# Antibody mutations against a bacterial cold shock domain-containing protein

Target, a bacterial cold shock domain-containing protein: MDKTAARGIVPGPSSGVIRSYTPQRPPFGGYITDDTSGKDLYVHKSAVVDAGVAGLEAGQRVTYSIVEDGFGGFKASGLAVGE

Starting antibody Fv, each chain numbered sequentially: VH: EVQLVESGGGLIQPGGSLRLSCAASGLTFSKDYLSWVRQAPGKGLEWVSVISNLGKANYADSVKGRFTISRDNSKNTLYLQMNSLRAEDTAVYYCARIYPGPFSWGQGTLVTVSS VL: DIQMTQSPSSLSASVGDRVTITCQASQDIEDDLNWYQQKPGKAPKLLIYDADDLDTGVPSRFSGSGSGTDFTFTISSLQPEDIATYYCQQAKKLPLTFGQGTRLEIK

Here is the predicted structure of the unmutated complex.
């Protein structure tokens, strides 16, 4: 599949794999490789705390909603670990 | 520490073009949203443009169609191509990392548009 | 667009005074508000983000409060090095917009 076709991240339910999580330093959160788009999607540490999860580790699978971030891009919200 | 250094400013006649560059260090450039903000002499701050980590660009109405923001992640460099320049584009142009995390600013480069 | 109205436009105070600057947004921006200090010839420096969170290394005499549309920036005891122009800026949505600035001087 053409990677150009995967550039269209769209709002809504999605799933992916945690790439990194650094809540104590910038970017104060982590990145998810989104399954559908193949692109990295930011998740703020507050979304992780709201999910009741102590932290995230690379390789963990997560589900979430893709939402607008207010700066012309997208972020993960409503995070859940597993699946 | 994050450092952002702008260059490419100068004196240009109305209707001319300039390309600004912003060299970044001390950050993971490819994951950051990057922005240009300008300040006319003696005036306040005006947002110009932002480019997401994935290359999606947004512009202020005052520059839309004339300015193009771009990034080269392999060189850790942000660009602003400014075409059809007008006197009201005269300003110090700041490069900024704006998201995720707190805003961080460069020291600015002066663009003067005058006959 | 979200308009940011900052008050006062200029202000003169003595060392040790409590200084208050206000900022009003034309729409609810929750706590997505930044405060900047800018000295002549320098870039803006972030002091406060998310309305009340101090950036790293910012002295504790600086503080922010508010949410929604009404925000306050305070210097609890003015120091000579605090002479600057201060800006508020909403970070809720594009276009990002700034208050017109408050020029702070020492009497």
């Amino acid at each position: 599949m053409d990677k150009t076709a995967a550039r269209g991240i769209v709002p809504g339910p999605s799933s992916g794999v945690i790439r990194s999580y650094t809540p104590q330093r910038p970017p104060f959160g982590g990145y998810i490789t989104d399954d559908t788009s193949g692109k990295d999607l930011y998740v703020h540490k507050s979304a992780v705390v709201d999910a009741g999860v102590a932290g995230l580790e690379a390789g963990q699978r997560v589900t979430y909603s893709i939402v607008e971030d207010g700066f012309g891009g997208f972020k993960a919200s409503g995070l859940a670990v597993g699946e | 520490e994050v450092q952002l250094v702008e260059s490419g400013g100068g004196l240009i006649q109305p209707g001319g073009s300039l390309r600004l560059s912003c060299a970044a260090s001390g950050l993971t450039f490819s994951k950051d949203y990057l922005s240009w903000v300008r300040q006319a002499p003696g005036k306040g701050l005006e947002w110009v443009s932002v480019i997401s980590n994935l290359g999606k660009a947004n512009y202020a109405d005052s520059v839309k169609g004339r300015f193009t923001i771009s990034r080269d992640n392999s060189k850790n460099t942000l660009y602003l191509q400014m075409n059809s320049l007008r006197a009201e584009d005269t300003a110090v142009y700041y490069c900024a990392r704006i998201y995720p995390g707190p805003f961080s600013w460069g020291q600015g480069t002066l663009v003067t548009v005058s006959s | 667009d979200i308009q940011m109205t900052q008050s006062p436009s200029s202000l003169s105070a003595s060392v040790g005074d409590r200084v208050t600057i206000t900022c009003q947004a034309s729409q609810d921006i929750e706590d997505d508000l930044n405060w900047y200090q800018q000295k002549p010839g320098k870039a803006p420096k972030l002091l406060i983000y998310d309305a009340d969170d101090l950036d790293t290394g910012v002295p504790s005499r600086f503080s922010g409060s508010g949410s929604g549309t009404d925000f306050t920036f305070t210097i609890s005891s003015l120091q000579p090095e605090d002479i600057a122009t201060y800006y508020c800026q909403q970070a809720k949505k594009l276009p990002l917009t700034f208050g017109q600035g408050t020029r702070l001087e020492i009497k």

All structures and binding effects here are computed predictions; none are measured.

## 1. Light-chain L94G

Problem: In CDR-L3, Leu94 rests against target Phe71 and forms a backbone-to-backbone hydrogen bond with target Gly70. True or false: relative to the starting design, our first reference, L94G would favor predicted binding.

Solution: False; it would strongly disfavor it. No reliable binding arrangement emerges. Glycine probably leaves Phe71 less covered and loosens the hydrogen-bonding backbone.

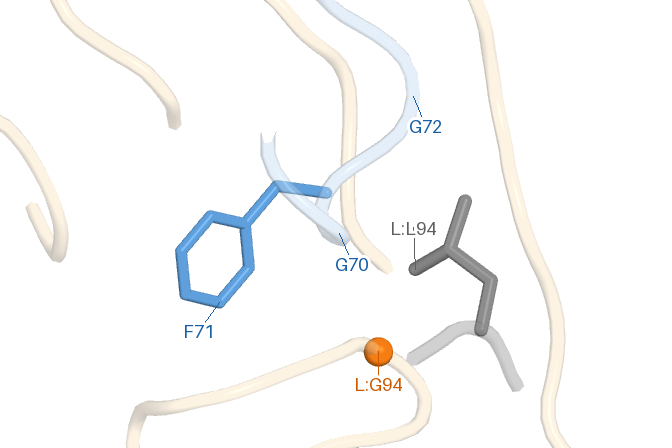
Light-chain L94G beside target Gly70, Phe71 and Gly72, with the old side chain gray, the new orange and the target blue. These views use one predicted model apiece and draw its polar contacts as dashes; the text counts only contacts that most of the models share.

## 2. Heavy-chain P100E

Problem: In CDR-H3, Pro100 lies against target Pro27 and Tyr42. What does P100E do to predicted affinity?

Solution: Reduces it. Glu100 keeps only Tyr42, and the antibody shifts, gaining CDR-H2 contacts but losing others, including the hydrogen bond to target Gly70. A flexible, charged side chain seems ill-suited to these rings.

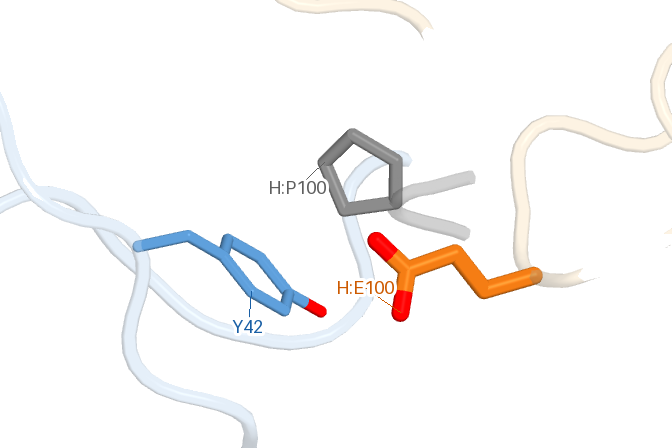
Heavy-chain P100E near target Tyr42, with the old binder overlaid on the new pose.

## 3. Heavy-chain S52N

Problem: In CDR-H2, Ser52 makes no lasting target contact. Up, down, or flat: predicted binding after S52N?

Solution: Up, and this becomes the reference. Asn52 hydrogen-bonds to the backbone of target Gly72. The longer amide apparently reaches a backbone that glycine leaves accessible.

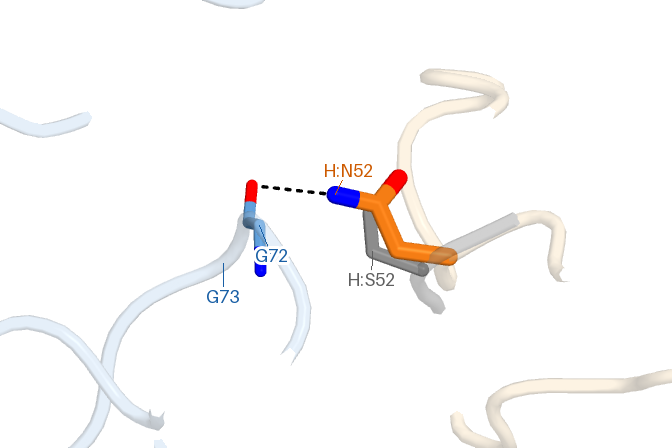
Heavy-chain S52N beside target Gly72 and Gly73.

## 4. Heavy-chain Y33H + light-chain A91S

Problem: Tyr33, in CDR-H1, hydrogen-bonds to target Asp69 and lies against it, Phe71 and Gly73. Ala91, in CDR-L3, grazes Phe71. True or false: this pair would favor modelled binding.

Solution: False; it would disfavor it. His33 keeps the hydrogen bond but nestles only against Phe71, which Ser91 still grazes. Heavy-chain Asn52 gains a hydrogen bond to Phe71's backbone. The smaller ring may cover too little, though neither mutation is isolated.

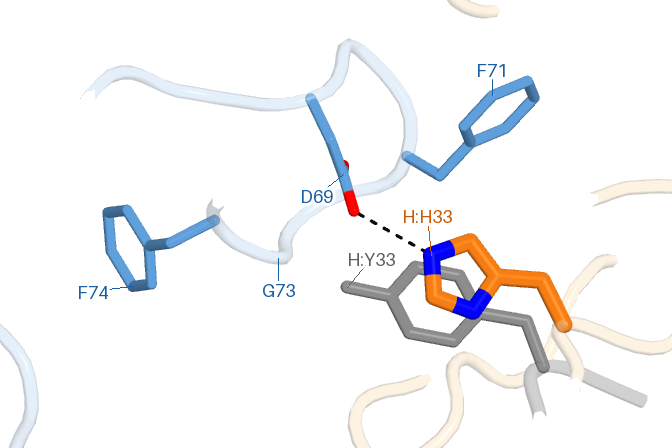
Heavy-chain Y33H near target Asp69, Phe71, Gly73 and Phe74.

## 5. Heavy-chain Y33S

Problem: The reference retains Tyr33 against target Asp69, Phe71 and Gly73. What does Y33S do to expected affinity?

Solution: Reduces it sharply, leaving the complex uncertain. Serine has a hydroxyl, but presumably lacks the reach and surface that tyrosine's ring supplies.

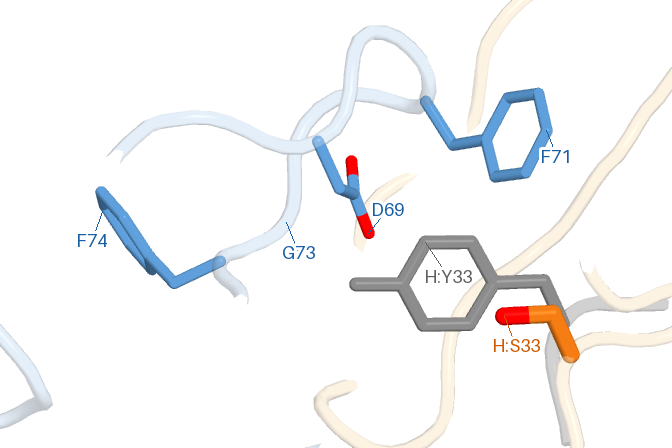
Heavy-chain Y33S near target Asp69, Phe71, Gly73 and Phe74.

## 6. Heavy-chain G101P + light-chain K93R

Problem: Gly101, in CDR-H3, brushes target Pro27 and Tyr42; Lys93, in CDR-L3, brushes target Gly70. Up, down, or flat: computed binding after both mutations?

Solution: About flat, so neither is kept. Pro101 settles against Tyr42 and Arg93 against Gly70, while heavy-chain Tyr99 loses target Asp69. Gains and losses may cancel.

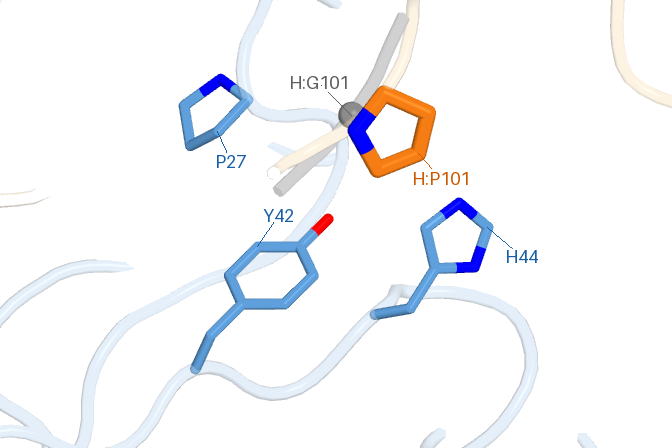
Heavy-chain G101P near target Pro27, Tyr42 and His44.

## 7. Heavy-chain P100H

Problem: Pro100 still sits against target Pro27 and Tyr42. True or false: P100H would favor predicted binding.

Solution: False; it would greatly disfavor it, and the antibody's placement becomes unclear. Together with glutamate, this suggests the site prefers proline's compact, nonpolar shape or its restraint on the loop.

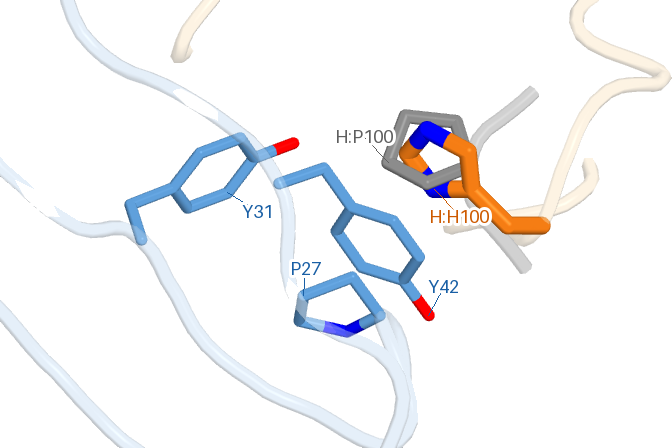
Heavy-chain P100H near target Pro27, Tyr31 and Tyr42.

## 8. Heavy-chain P102V

Problem: In CDR-H3, Pro102 leans on target Phe28. What does P102V do to modelled affinity?

Solution: Reduces it. Val102 keeps Phe28, and contacts appear elsewhere: heavy-chain Lys56 meets target Gly72, light-chain Asp50 hydrogen-bonds to target His44, and light-chain Asp53 forms a salt bridge with target Lys45. These don't explain the decline; lost loop rigidity might.

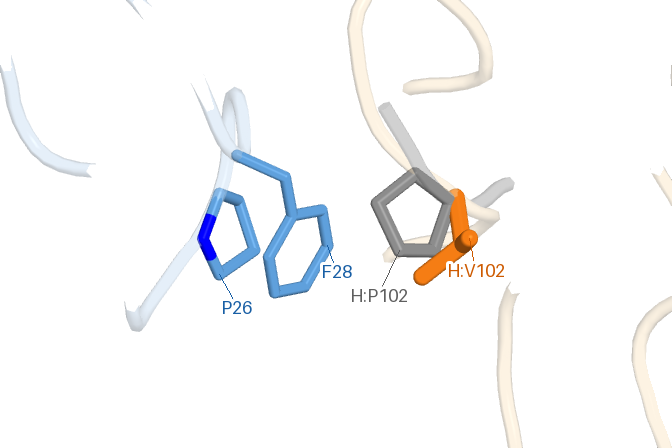
Heavy-chain P102V beside target Pro26 and Phe28.

## 9. Heavy-chain N52S + light-chain L94W

Problem: Asn52 hydrogen-bonds to target Gly72; Leu94 bonds to target Gly70 through its backbone and touches target Phe71. Up, down, or flat: predicted binding after this pair?

Solution: Far down, with no dependable model of the complex. N52S undoes an earlier gain, but the starting design accommodates serine there, so bulky tryptophan crowding Phe71 is the likelier main cause.

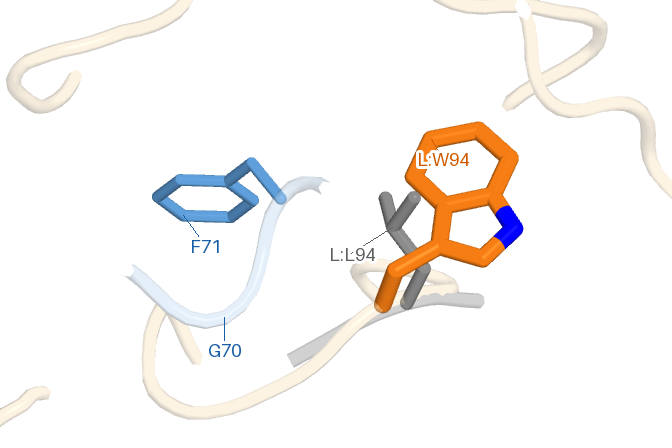
Light-chain L94W near target Gly70 and Phe71, with the variant overlaid on the earlier pose.

## 10. Heavy-chain N53L + Y99D

Problem: Asn53, in CDR-H2, has no consistent target contact. Tyr99, in CDR-H3, fits against target Tyr42, Asp69 and Phe71. True or false: these mutations would favor computed binding.

Solution: False; they would strongly disfavor it, and no trustworthy arrangement is found. Aspartate removes a ring and could repel Asp69, though N53L may also contribute.

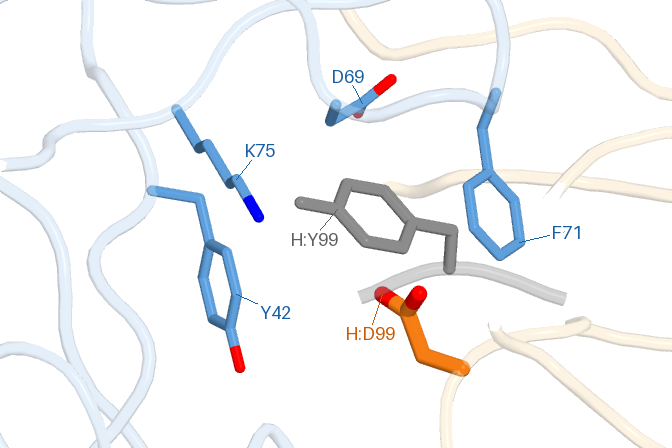
Heavy-chain Y99D near target Tyr42, Asp69, Phe71 and Lys75.

## 11. Heavy-chain Y99F

Problem: Tyr99 again starts against target Tyr42, Asp69 and Phe71. What does Y99F do to predicted affinity?

Solution: Raises it, giving a new reference. Phe99 keeps those contacts and adds target Lys75. The ring seems to be what matters, and dropping the hydroxyl may avoid the cost of burying a polar group.

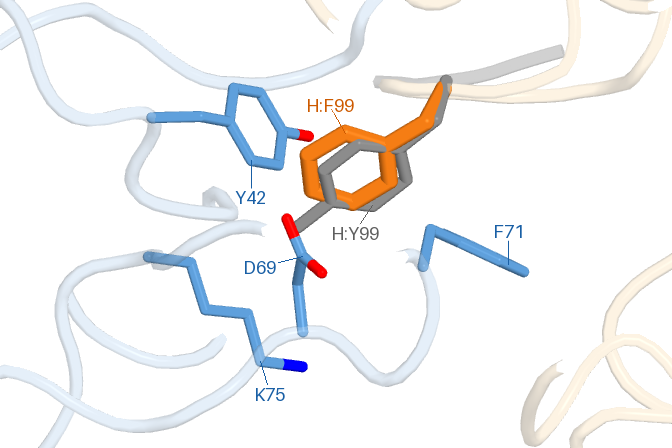
Heavy-chain Y99F near target Tyr42, Asp69, Phe71 and Lys75.

## 12. Light-chain A91F

Problem: Ala91 only just reaches target Phe71. Up, down, or flat: modelled binding after A91F?

Solution: Far down. Phe91 presses against Phe71, but light-chain Lys93 loses target Gly70. Another ring probably overfills the space around Phe71.

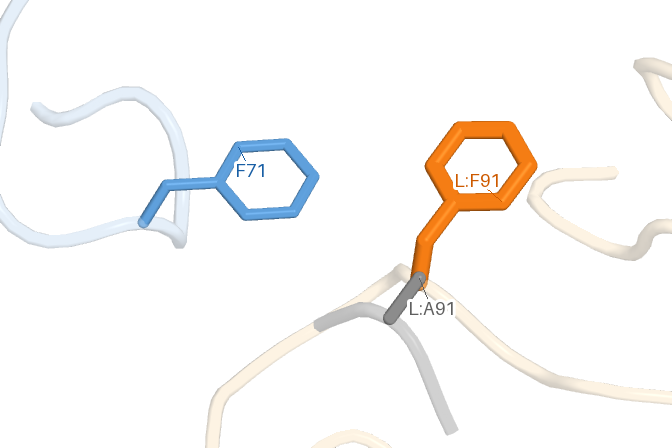
Light-chain A91F beside target Phe71.

## 13. Light-chain K92L

Problem: In CDR-L3, Lys92 skims target Asp69 and Gly70. True or false: K92L would favor predicted binding.

Solution: False; it would be essentially unaffected, and the reference stands. Leu92 skims those residues and target Phe71, while heavy-chain Leu54 loses target Lys39. The position seems too peripheral to matter much.

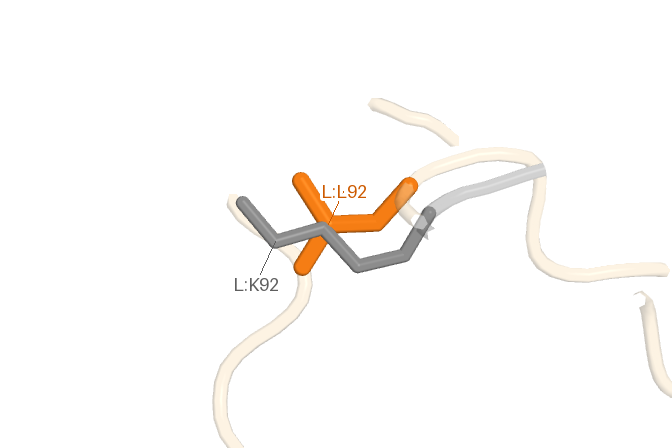
Light-chain K92L, with no target residue close enough to draw.

## 14. Heavy-chain K31L + A57P

Problem: Lys31, in CDR-H1, touches target Tyr31 and forms a salt bridge with target Asp40, but lies near positively charged target Arg19. Ala57, in CDR-H2, makes no stable target contact. What does the pair do to expected affinity?

Solution: Raises it, and both mutations enter the reference. Leu31 rests against Tyr31 and Asp40, while Pro57 stays off the interface. Relieving repulsion may outweigh the lost salt bridge, and proline may steady its loop; their effects cannot be separated.

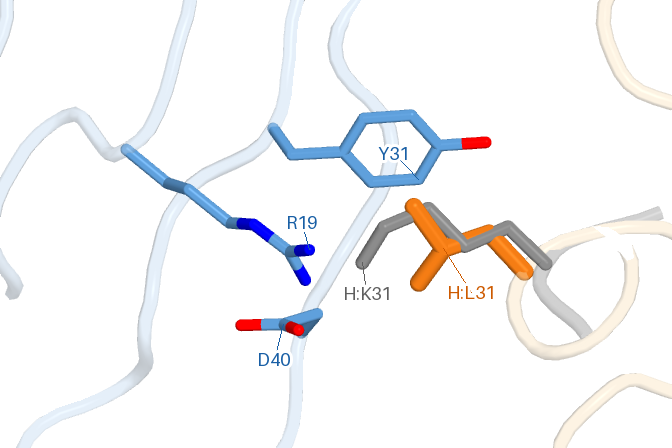
Heavy-chain K31L near target Arg19, Tyr31 and Asp40.

## 15. Heavy-chain F99P

Problem: Phe99 contacts target Tyr42, Asp69 and Phe71. Up, down, or flat: computed binding after F99P?

Solution: Far down. Pro99 meets target Pro26 and Pro27 instead, and heavy-chain Asn52 loses its hydrogen bond. Light-chain Asp50 and Asp53 engage target His44 and Lys45, but apparently cannot make up for the missing aromatic ring.

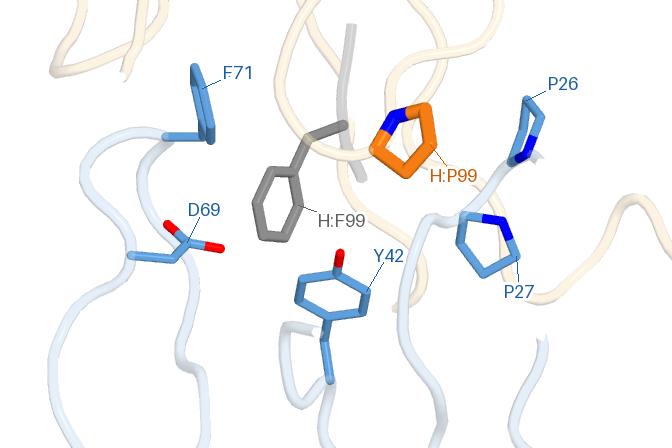
Heavy-chain F99P near target Pro26, Pro27, Tyr42, Asp69 and Phe71.

## What the predictions favor

The best design comes from trial 14 and carries heavy-chain K31L + S52N + A57P + Y99F. Its interface is modelled confidently, and its predicted binding is far better than the start's.

Final sequence: VH: EVQLVESGGGLIQPGGSLRLSCAASGLTFSLDYLSWVRQAPGKGLEWVSVINNLGKPNYADSVKGRFTISRDNSKNTLYLQMNSLRAEDTAVYYCARIFPGPFSWGQGTLVTVSS VL: DIQMTQSPSSLSASVGDRVTITCQASQDIEDDLNWYQQKPGKAPKLLIYDADDLDTGVPSRFSGSGSGTDFTFTISSLQPEDIATYYCQQAKKLPLTFGQGTRLEIK

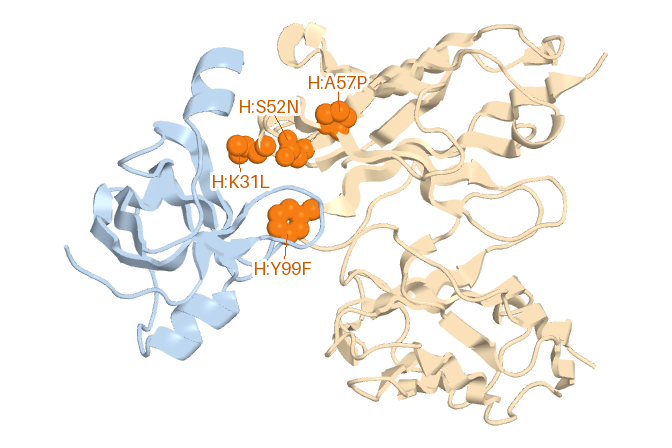
The final complex, with the target pale blue, the binder pale orange and the changed side chains as orange spheres.

The predictions favor enclosing target Phe71 with heavy-chain Tyr33 and Phe99 and light-chain Leu94 and Leu96, keeping light-chain position 91 small. The surrounding target loop offers hydrogen bonds: Asp69 to heavy-chain Tyr33, the Gly70 backbone to that of light-chain Leu94, and the Gly72 backbone to heavy-chain Asn52 and Lys56.

Target Pro27, Phe28 and Tyr42 suit the compact heavy-chain Pro100 and Pro102. Near target Arg19, Tyr31 and Asp40, nonpolar heavy-chain Leu31 is favored, at least alongside Pro57.

The predictions argue against removing the rings at heavy-chain 33 and 99, replacing the CDR-H3 prolines, shrinking light-chain Leu94, or adding bulk beside target Phe71. Extra contacts, even salt bridges, do not by themselves improve predicted binding.